Target: nickel-responsive regulator

Target sequence: MQRLTISLDDRLAAELDELMRLRGYSSRSEAFRDMLRRDLGQQAAAADPEAPFIAVLSYVYDHHERQLATRLTELQHDHHELTVSTMHAHLSHDECVETAILRGPLGVLTDFAQSVIAQTGVRHGSINLVPLDAPAARDAKKITVHAAMTAEHGRAGDREQGHRHPHKHAHKHA

Starting minibinder: DEAEDLLLKIVDALRANFARLFGFSAEIERDSNGRIVGATIYIYPRDADPASSILRIYFEITADDEITIRVESRSNSR

Computed backbone of the complex, before any changes:
Amino acid sequence: MQRLTISLDDRLAAELDELMRLRGYSSRSEAFRDMLRRDLGQQAAAADPEAPFIAVLSYVYDHHERQLATRLTELQHDHHELTVSTMHAHLSHDECVETAILRGPLGVLTDFAQSVIAQTGVRHGSINLVPLDAPAARDAKKITVHAAMTAEHGRAGDREQGHRHPHKHAHKHA
Amino acid sequence: DEAEDLLLKIVDALRANFARLFGFSAEIERDSNGRIVGATIYIYPRDADPASSILRIYFEITADDEITIRVESRSNSR
Repeated sequence: MQRLTISLDDRLAAELDELMRLRGYSSRSEAFRDMLRRDLGQQAAAADPEAPFIAVLSYVYDHHERQLATRLTELQHDHHELTVSTMHAHLSHDECVETAILRGPLGVLTDFAQSVIAQTGVRHGSINLVPLDAPAARDAKKITVHAAMTAEHGRAGDREQGHRHPHKHAHKHA
Repeated sequence: DEAEDLLLKIVDALRANFARLFGFSAEIERDSNGRIVGATIYIYPRDADPASSILRIYFEITADDEITIRVESRSNSR
């Protein structure tokens, strides 16, 4: 067991005490441990591997390493059903960062992320997990995360889509 | 609300992934009632500003409480 001493200003300490009262924590140490577990994805470790999650995966690699670049591309292609969005940016002449926003069952997401991060030459691999609600029982109040289908990016290929438009959903909010 | 909380958590996850290597900025969009209706994320070179973004991520919360994501690669500020 390690001991940690933390100084809080008076306002933050009062907010912590109110949170403890509302959530029923008996000590500040208990509250801090629980908040850390939630922030670090502790619920993911205790959750059903079939539970739905969002994952943010990022990693850095040298795009001139052709076999690595090809394997990473194949891994993402082979798991395209998980992918909501991918992003690619150059850090330097040689290095790229890839980021993916993924959606799927927790076990599948963590297995995929592990397969990417474990590739020789991948650096700064990071995954951050965000739980979703249980899928079937919550569909009436569901929160779905998906790519916008009216992509107007860039020049590549947008003529192909023919424009279904709209981001213009009816903006109704209760 | 649940969609608002989920969006903010996704933004926080993006910040955690990117801010070590890039400049990161987020603008939260709210309607006249203060409800979150979207977010715009700017990712730009370290020590630069959002005007120099190389990636932009647009989130929208739809009327049906769905979160949509659109990504723009900026390659033209030469």

All structures and binding outcomes were computed, not measured, and may be mistaken.

## Step 1

E2D+R20P+Y58F scored far above the starting design and became the reference. Binder Glu2 had rested on target Ile143, whereas Asp2 only grazed target Lys141. Binder positions 20 and 58 made no lasting contact before or after. The binder shifted, and its Ile67 left target Val145. These contacts did not explain the gain.

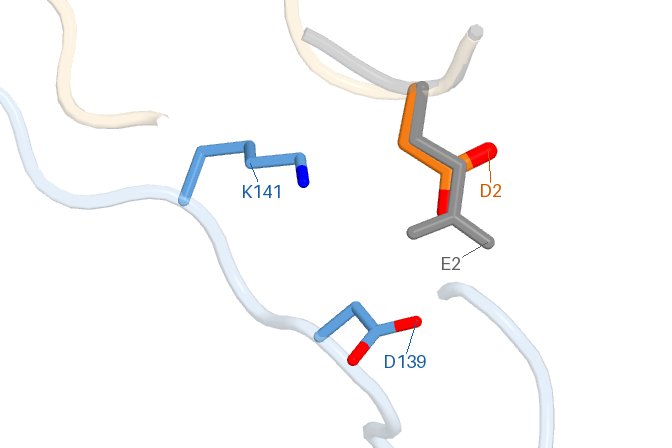
E2D near target Asp139 and Lys141, with the old binder overlaid on the new pose (old side chain gray, new orange, target blue). The close-ups each come from a single predicted structure, whose polar contacts are dashed; some don't hold up in repeat predictions, and the text doesn't count them.

## Step 2

R15W+I67W+I69Y greatly reduced predicted binding and was discarded. The variant could not be placed reliably. In the reference, binder Ile67 and Ile69 made backbone hydrogen bonds to target Thr144 and His146 and packed against target Ile143 and Ile101. Bulky aromatics may have disrupted this strand pairing, although R15W could also have contributed.

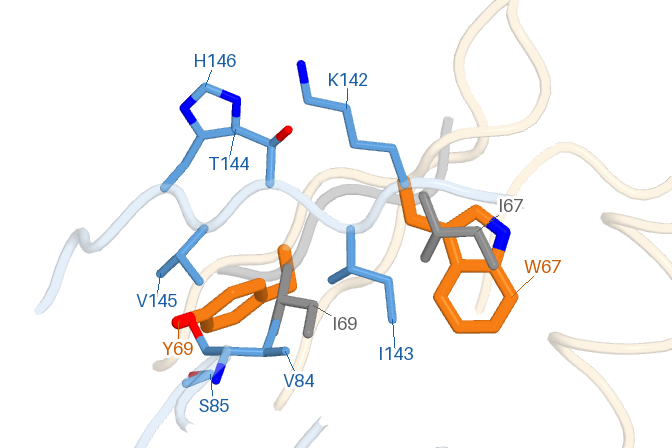
I67W and I69Y overlaid on the earlier pose, near target Ser85 and Ile143 to His146.

## Step 3

N17E alone sharply decreased predicted affinity. Asn17, on the binder's helix, had hydrogen-bonded to target Ser58 and Asn128 and to the target backbone at Val56 and Ser126. With Glu17, no convincing complex emerged. Glutamate is longer, charged and lacks the amide's hydrogen-bond donor, so it probably could not satisfy this network.

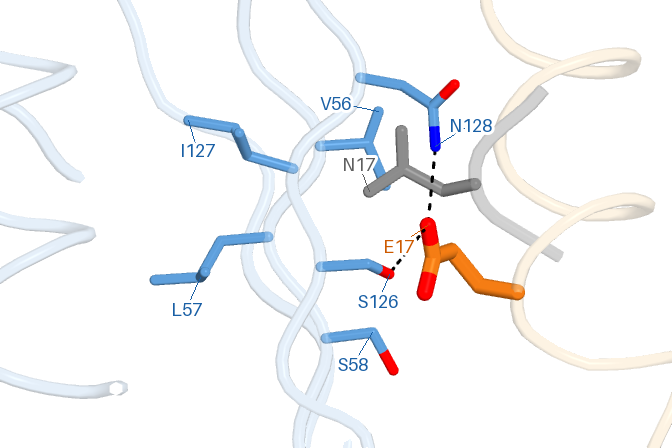
N17E among target Val56, Ser58, Ser126 and Asn128.

## Step 4

K9Q+L21I+T68I+R78Q improved predicted binding and became the reference. Binder Gln9 and Ile21 kept the contacts with target Val130 and His124, and binder Gln78 brushed target Asp158. Binder Ile68 reached target Ala148 as well as His146. As the pose adjusted, binder Glu66 hydrogen-bonded to target His146 and binder Ile67 regained target Val145. A better-seated strand may explain the gain, but no mutation was isolated.

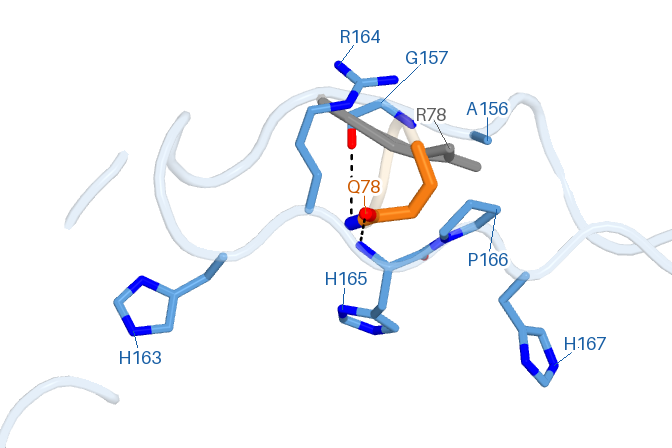
R78Q near target Ala156, Gly157 and His163 to His167, with the old binder overlaid on the new pose.

## Step 5

Q9R+I10L+I69V scored below the reference. Binder Arg9 and Leu10 still met target Val130 and Ile54. Binder Val69 kept its backbone hydrogen bonds but lost isoleucine's packing against target Ser85, Ile101 and Val145, suggesting that the smaller side chain underfilled this largely hydrophobic site.

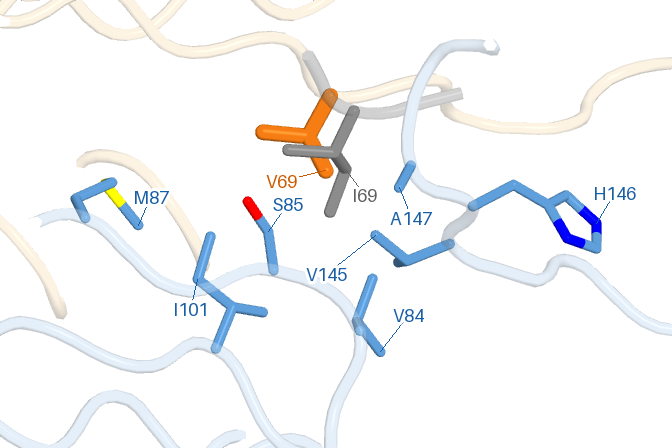
I69V beside target Ser85, Met87, Ile101 and Val145.

## Step 6

Predicted affinity decreased steeply with F18S+I57W+E66T+N76E. Binder Phe18 had covered target Ser58, Val97 and Thr99, none of which Ser18 held. Binder Thr66 and Glu76 gave up hydrogen bonds to target His146 and His90. Binder Trp57 extended beyond target Met87 to Ser85, Thr99 and Ile101, but the pose moved, and the added packing apparently did not offset the losses.

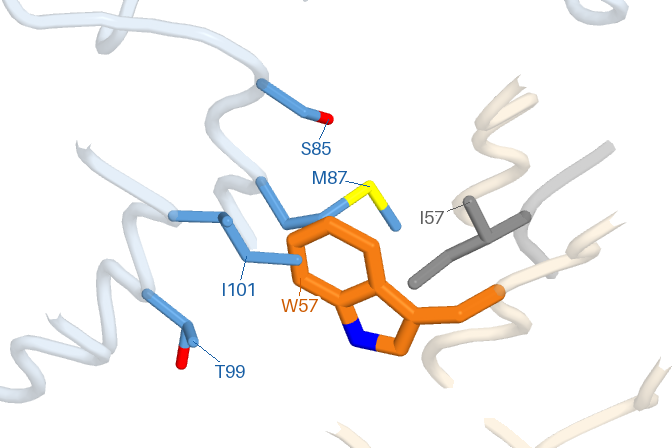
I57W against target Ser85, Met87, Thr99 and Ile101.

## Step 7

D2Y+A16E+N17Q+I67Q scored far below the reference. No dependable binding mode was found. Glutamine retained the amide of binder Asn17, but its extra length may have misaligned the hydrogen bonds. I67Q also placed a polar group where isoleucine had met target Ile143 and Val145, so the cause remained uncertain.

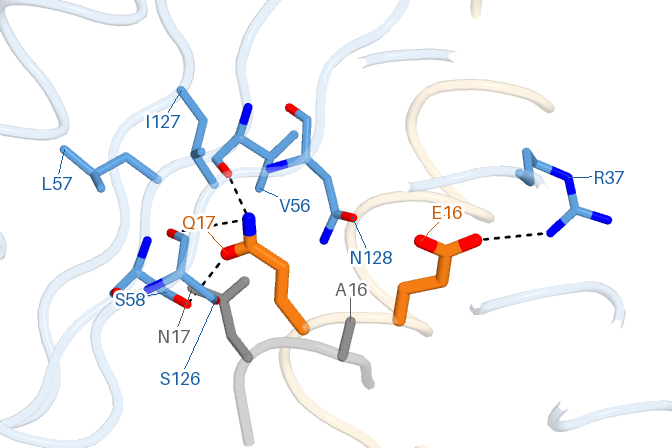
N17Q and A16E near target Val56, Ser58, Ser126 and Asn128.

## Step 8

With N17R+D64P+D65L+R70N, predicted binding was again greatly reduced. The binder's placement was unresolved. Arginine was probably too large for the Asn17 site, and binder Leu65 could not reproduce Asp65's salt bridge to target Lys141. Binder Asp64 and Arg70 had made no stable contact.

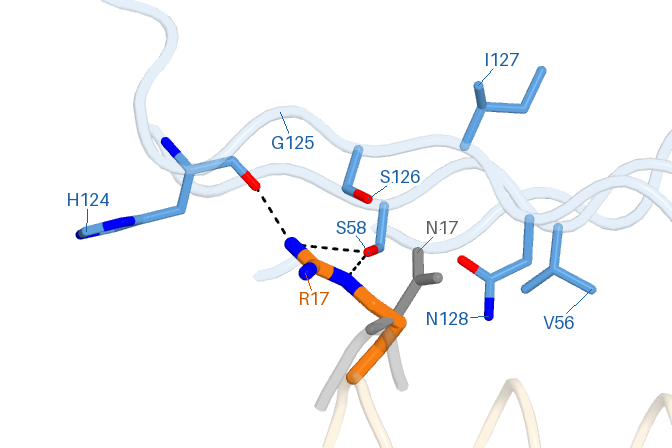
N17R near target Val56, Ser58, Ser126 and Asn128.

## Step 9

F22L left predicted binding essentially unchanged and was not retained. Phe22, in a binder loop, had contacted target Leu91 and Val97, while Leu22 kept only Leu91. A smaller hydrophobic residue seemed sufficient here. The hydrogen bond from binder Glu66 to target His146 also disappeared without evident cost.

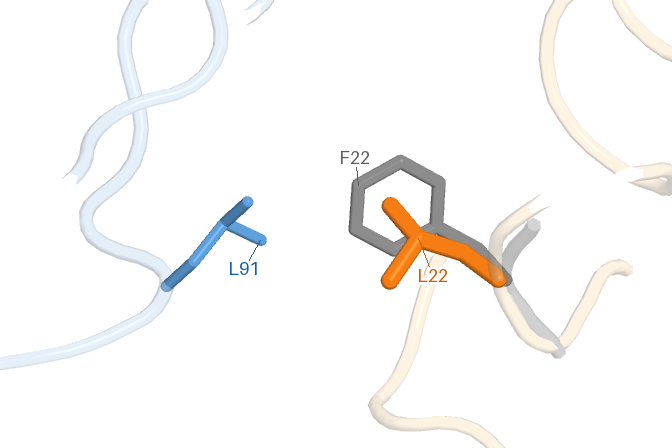
F22L beside target Leu91, with the old binder overlaid on the new pose.

## Step 10

F18Y caused a large decrease in predicted affinity. Binder Tyr18 stayed on target Val97 and Thr99 and hydrogen-bonded to the latter, but left target Ser58. The binder shifted, and its Asn17 lost packing with target Val56 and the bond to the target Ser126 backbone, while gaining another to Ser126. Accommodating the hydroxyl probably disturbed this neighboring network.

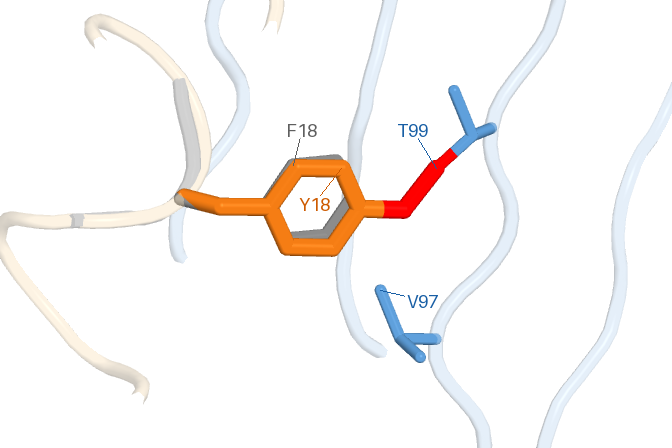
F18Y beside target Val97 and Thr99, with the old binder overlaid on the new pose.

## Step 11

R70M scored about level with the reference, which was kept. Binder Met70 packed against target Ala148, where Arg70 had no persistent partner. Binder Ile68 lost its own contact with that alanine, so one contact may simply have replaced another.

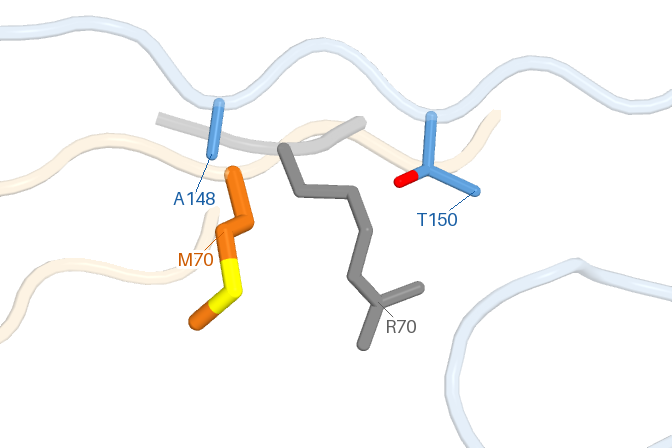
R70M near target Ala148 and Thr150.

## Step 12

L6M+A13Q+I68Y+N76E strongly reduced predicted binding. No reliable complex was obtained. Each replaced residue had touched the target: binder Leu6 at target Leu132 and Ile143, Ala13 at target Val56, Ile68 at target His146 and Ala148, and Asn76 at target His90. Crowding by glutamine in an alanine-sized space was one plausible cause among several.

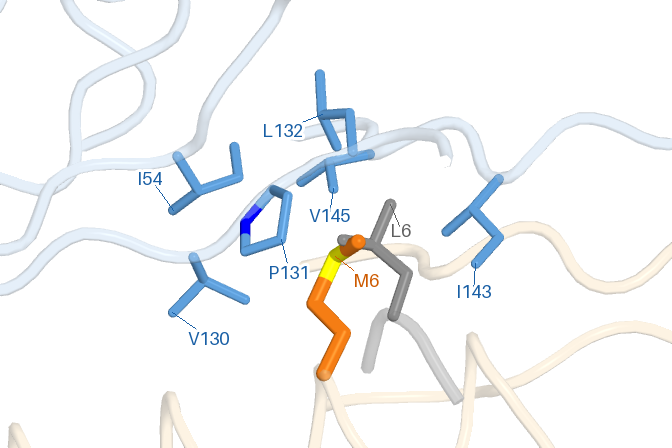
L6M among target Ile54, Leu132, Ile143 and Val145.

## Step 13

Predicted binding was about the same with D2E+S77T+Q78R, and the reference stood. Binder Glu2 packed against target Ile143 as Asp2 had, and its approach to the like-charged target Asp133 and Asp139 brought no evident penalty. Binder Thr77 and Arg78 formed no lasting contacts.

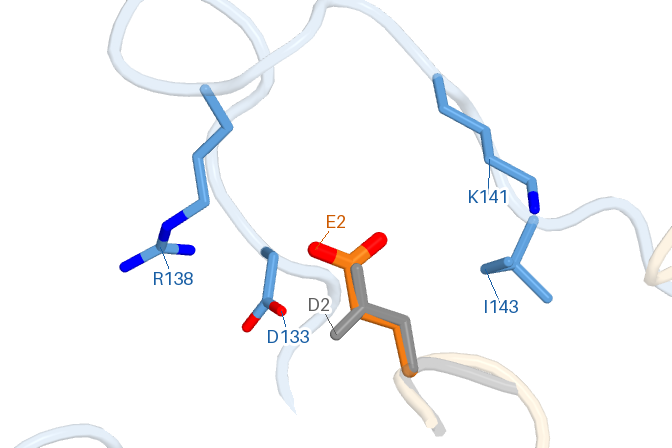
D2E near target Asp133, Lys141 and Ile143, with the old binder overlaid on the new pose.

## Step 14

A19I+E66R+I69V decreased predicted affinity. Binder Val69 kept target Val145 but again lost target Ser85 and Ile101, consistent with a preference for isoleucine. Binder Arg66 only skimmed the target and lacked Glu66's hydrogen bond, while binder position 19 made little or no contact either way.

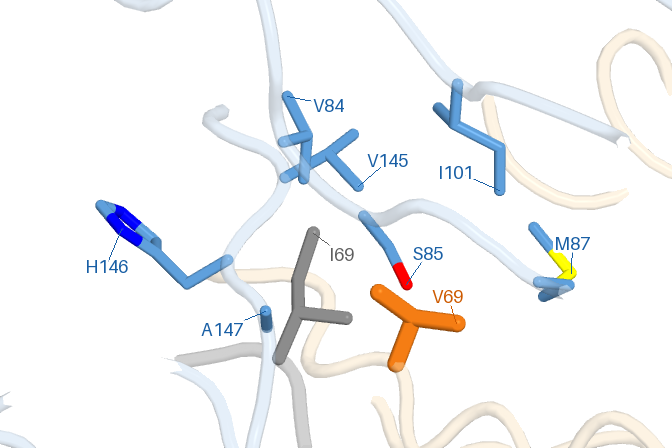
I69V near target Ser85, Ile101, Val145 and His146.

## Step 15

Q9R+I54N+D65E+Q78R scored far below the reference. Binder Arg9 lay close to target Arg38, another positive charge. Binder Asn54 traded isoleucine's packing on target Ala89 for a hydrogen bond to the target His90 backbone, while binder Glu65 preserved the salt bridge to target Lys141. Repulsion and lost hydrophobic contact may both have contributed.

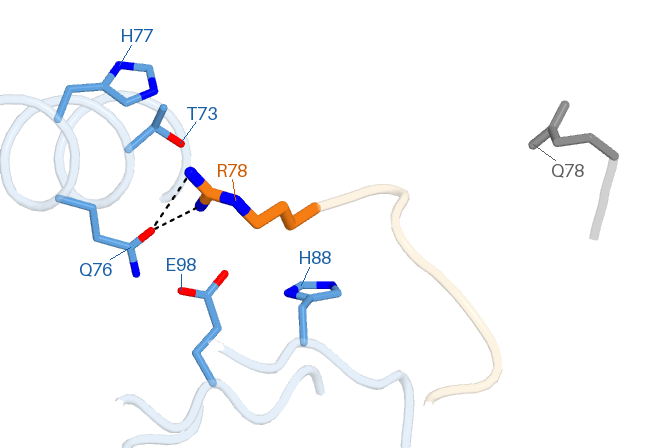
Q78R near target Gln76, His77, His88 and Glu98, with the old binder overlaid on the new pose.

## Step 16

A large reduction in predicted binding followed L6F+I10V+A16S+R46E. The variant had no well-defined pose. Binder Leu6 had fitted against target Leu132 and Ile143, and binder Ile10 against target Ile54. Enlarging one while shrinking the other may have spoiled the helix's fit, since binder Ala16 and Arg46 had made little or no contact.

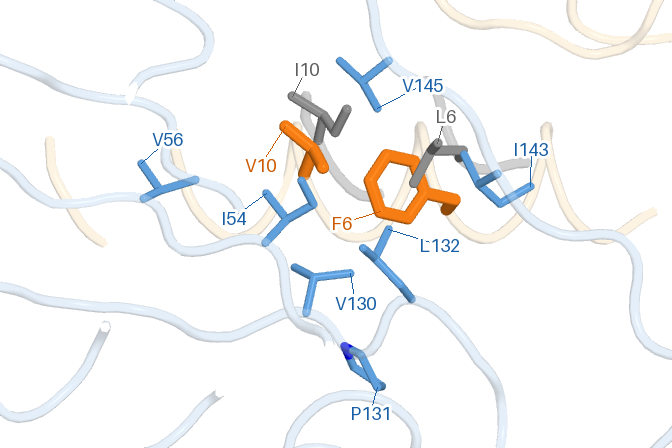
L6F and I10V among target Ile54, Val56, Leu132 and Ile143.

## Step 17

V71S increased predicted affinity, and the variant became the reference. Binder Ser71 contacted target Met87, as valine had. The binder resettled, bringing its Arg70 onto target Ala148 while giving up contacts elsewhere, including the Glu66 hydrogen bond. The smaller residue may have eased the strand's seating, but the contacts gave no clear explanation.

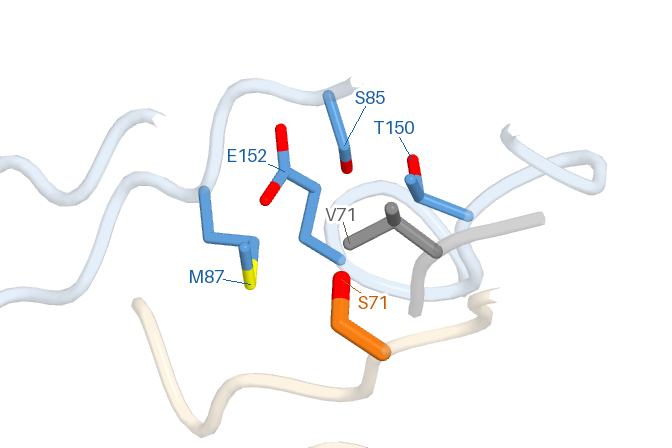
V71S near target Ser85, Met87, Thr150 and Glu152.

## Step 18

L8R+I10Q+A16M+E66D scored below the reference. Binder Arg8 added a hydrogen bond to the target Arg23 backbone, and binder Met16 packed against target Asn128. However, binder Gln10 set a polar amide against hydrophobic target Ile54, and binder Asp66 no longer reached target His146. These costs may have outweighed the additions.

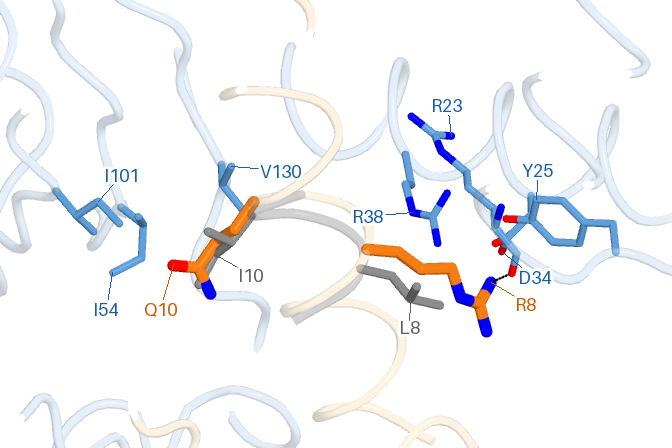
I10Q and L8R near target Arg23, Arg38, Ile54 and Val130.

## Final design

The best design came from step 17 and scored far above the start. It carried E2D+K9Q+R20P+L21I+Y58F+T68I+V71S+R78Q, and its interface was predicted with confidence.

Final sequence: DDAEDLLLQIVDALRANFAPIFGFSAEIERDSNGRIVGATIYIYPRDADPASSILRIFFEITADDEIIIRSESRSNSQ

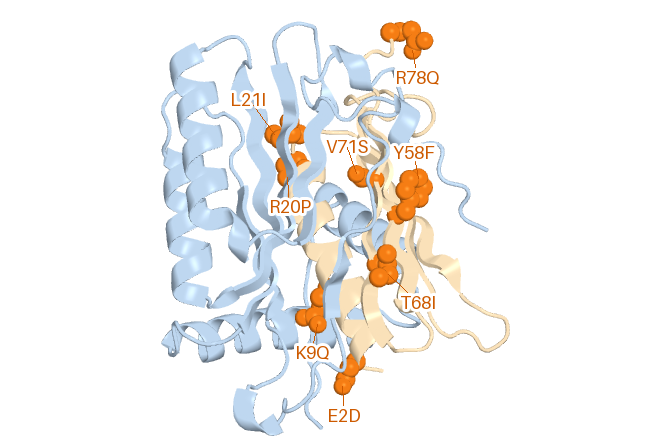
The final complex, with the target pale blue, the binder pale orange and the side chains that differ from the start as orange spheres.

## What the predictions favored

The predictions favored a binder that engaged the target through a helix and a paired strand. On the helix, the clearest preferences were Asn17, hydrogen-bonded among target Val56, Ser58, Ser126 and Asn128, and Phe18, a plain aromatic ring on target Val97 and Thr99. Combined mutations suggested, less firmly, aliphatic Leu6 and Ile10 and a small Ala13.

On the binder's strand, Ile67 and Ile69 paired with the target backbone from Thr144 to Ala148, with Ile69 also reaching target Ile101. Serine was favored over valine at binder position 71, beside target Met87. Binder positions 2, 22 and 70 tolerated the substitutions made in steps 13, 9 and 11.

The changes to avoid were replacing binder Asn17 and adding a hydroxyl to Phe18. Probably also unfavorable were aromatic or polar residues at binder position 67, valine or tyrosine at 69, and arginine at 9 near target Arg38. Extra hydrogen bonds or packing did not by themselves improve predicted binding.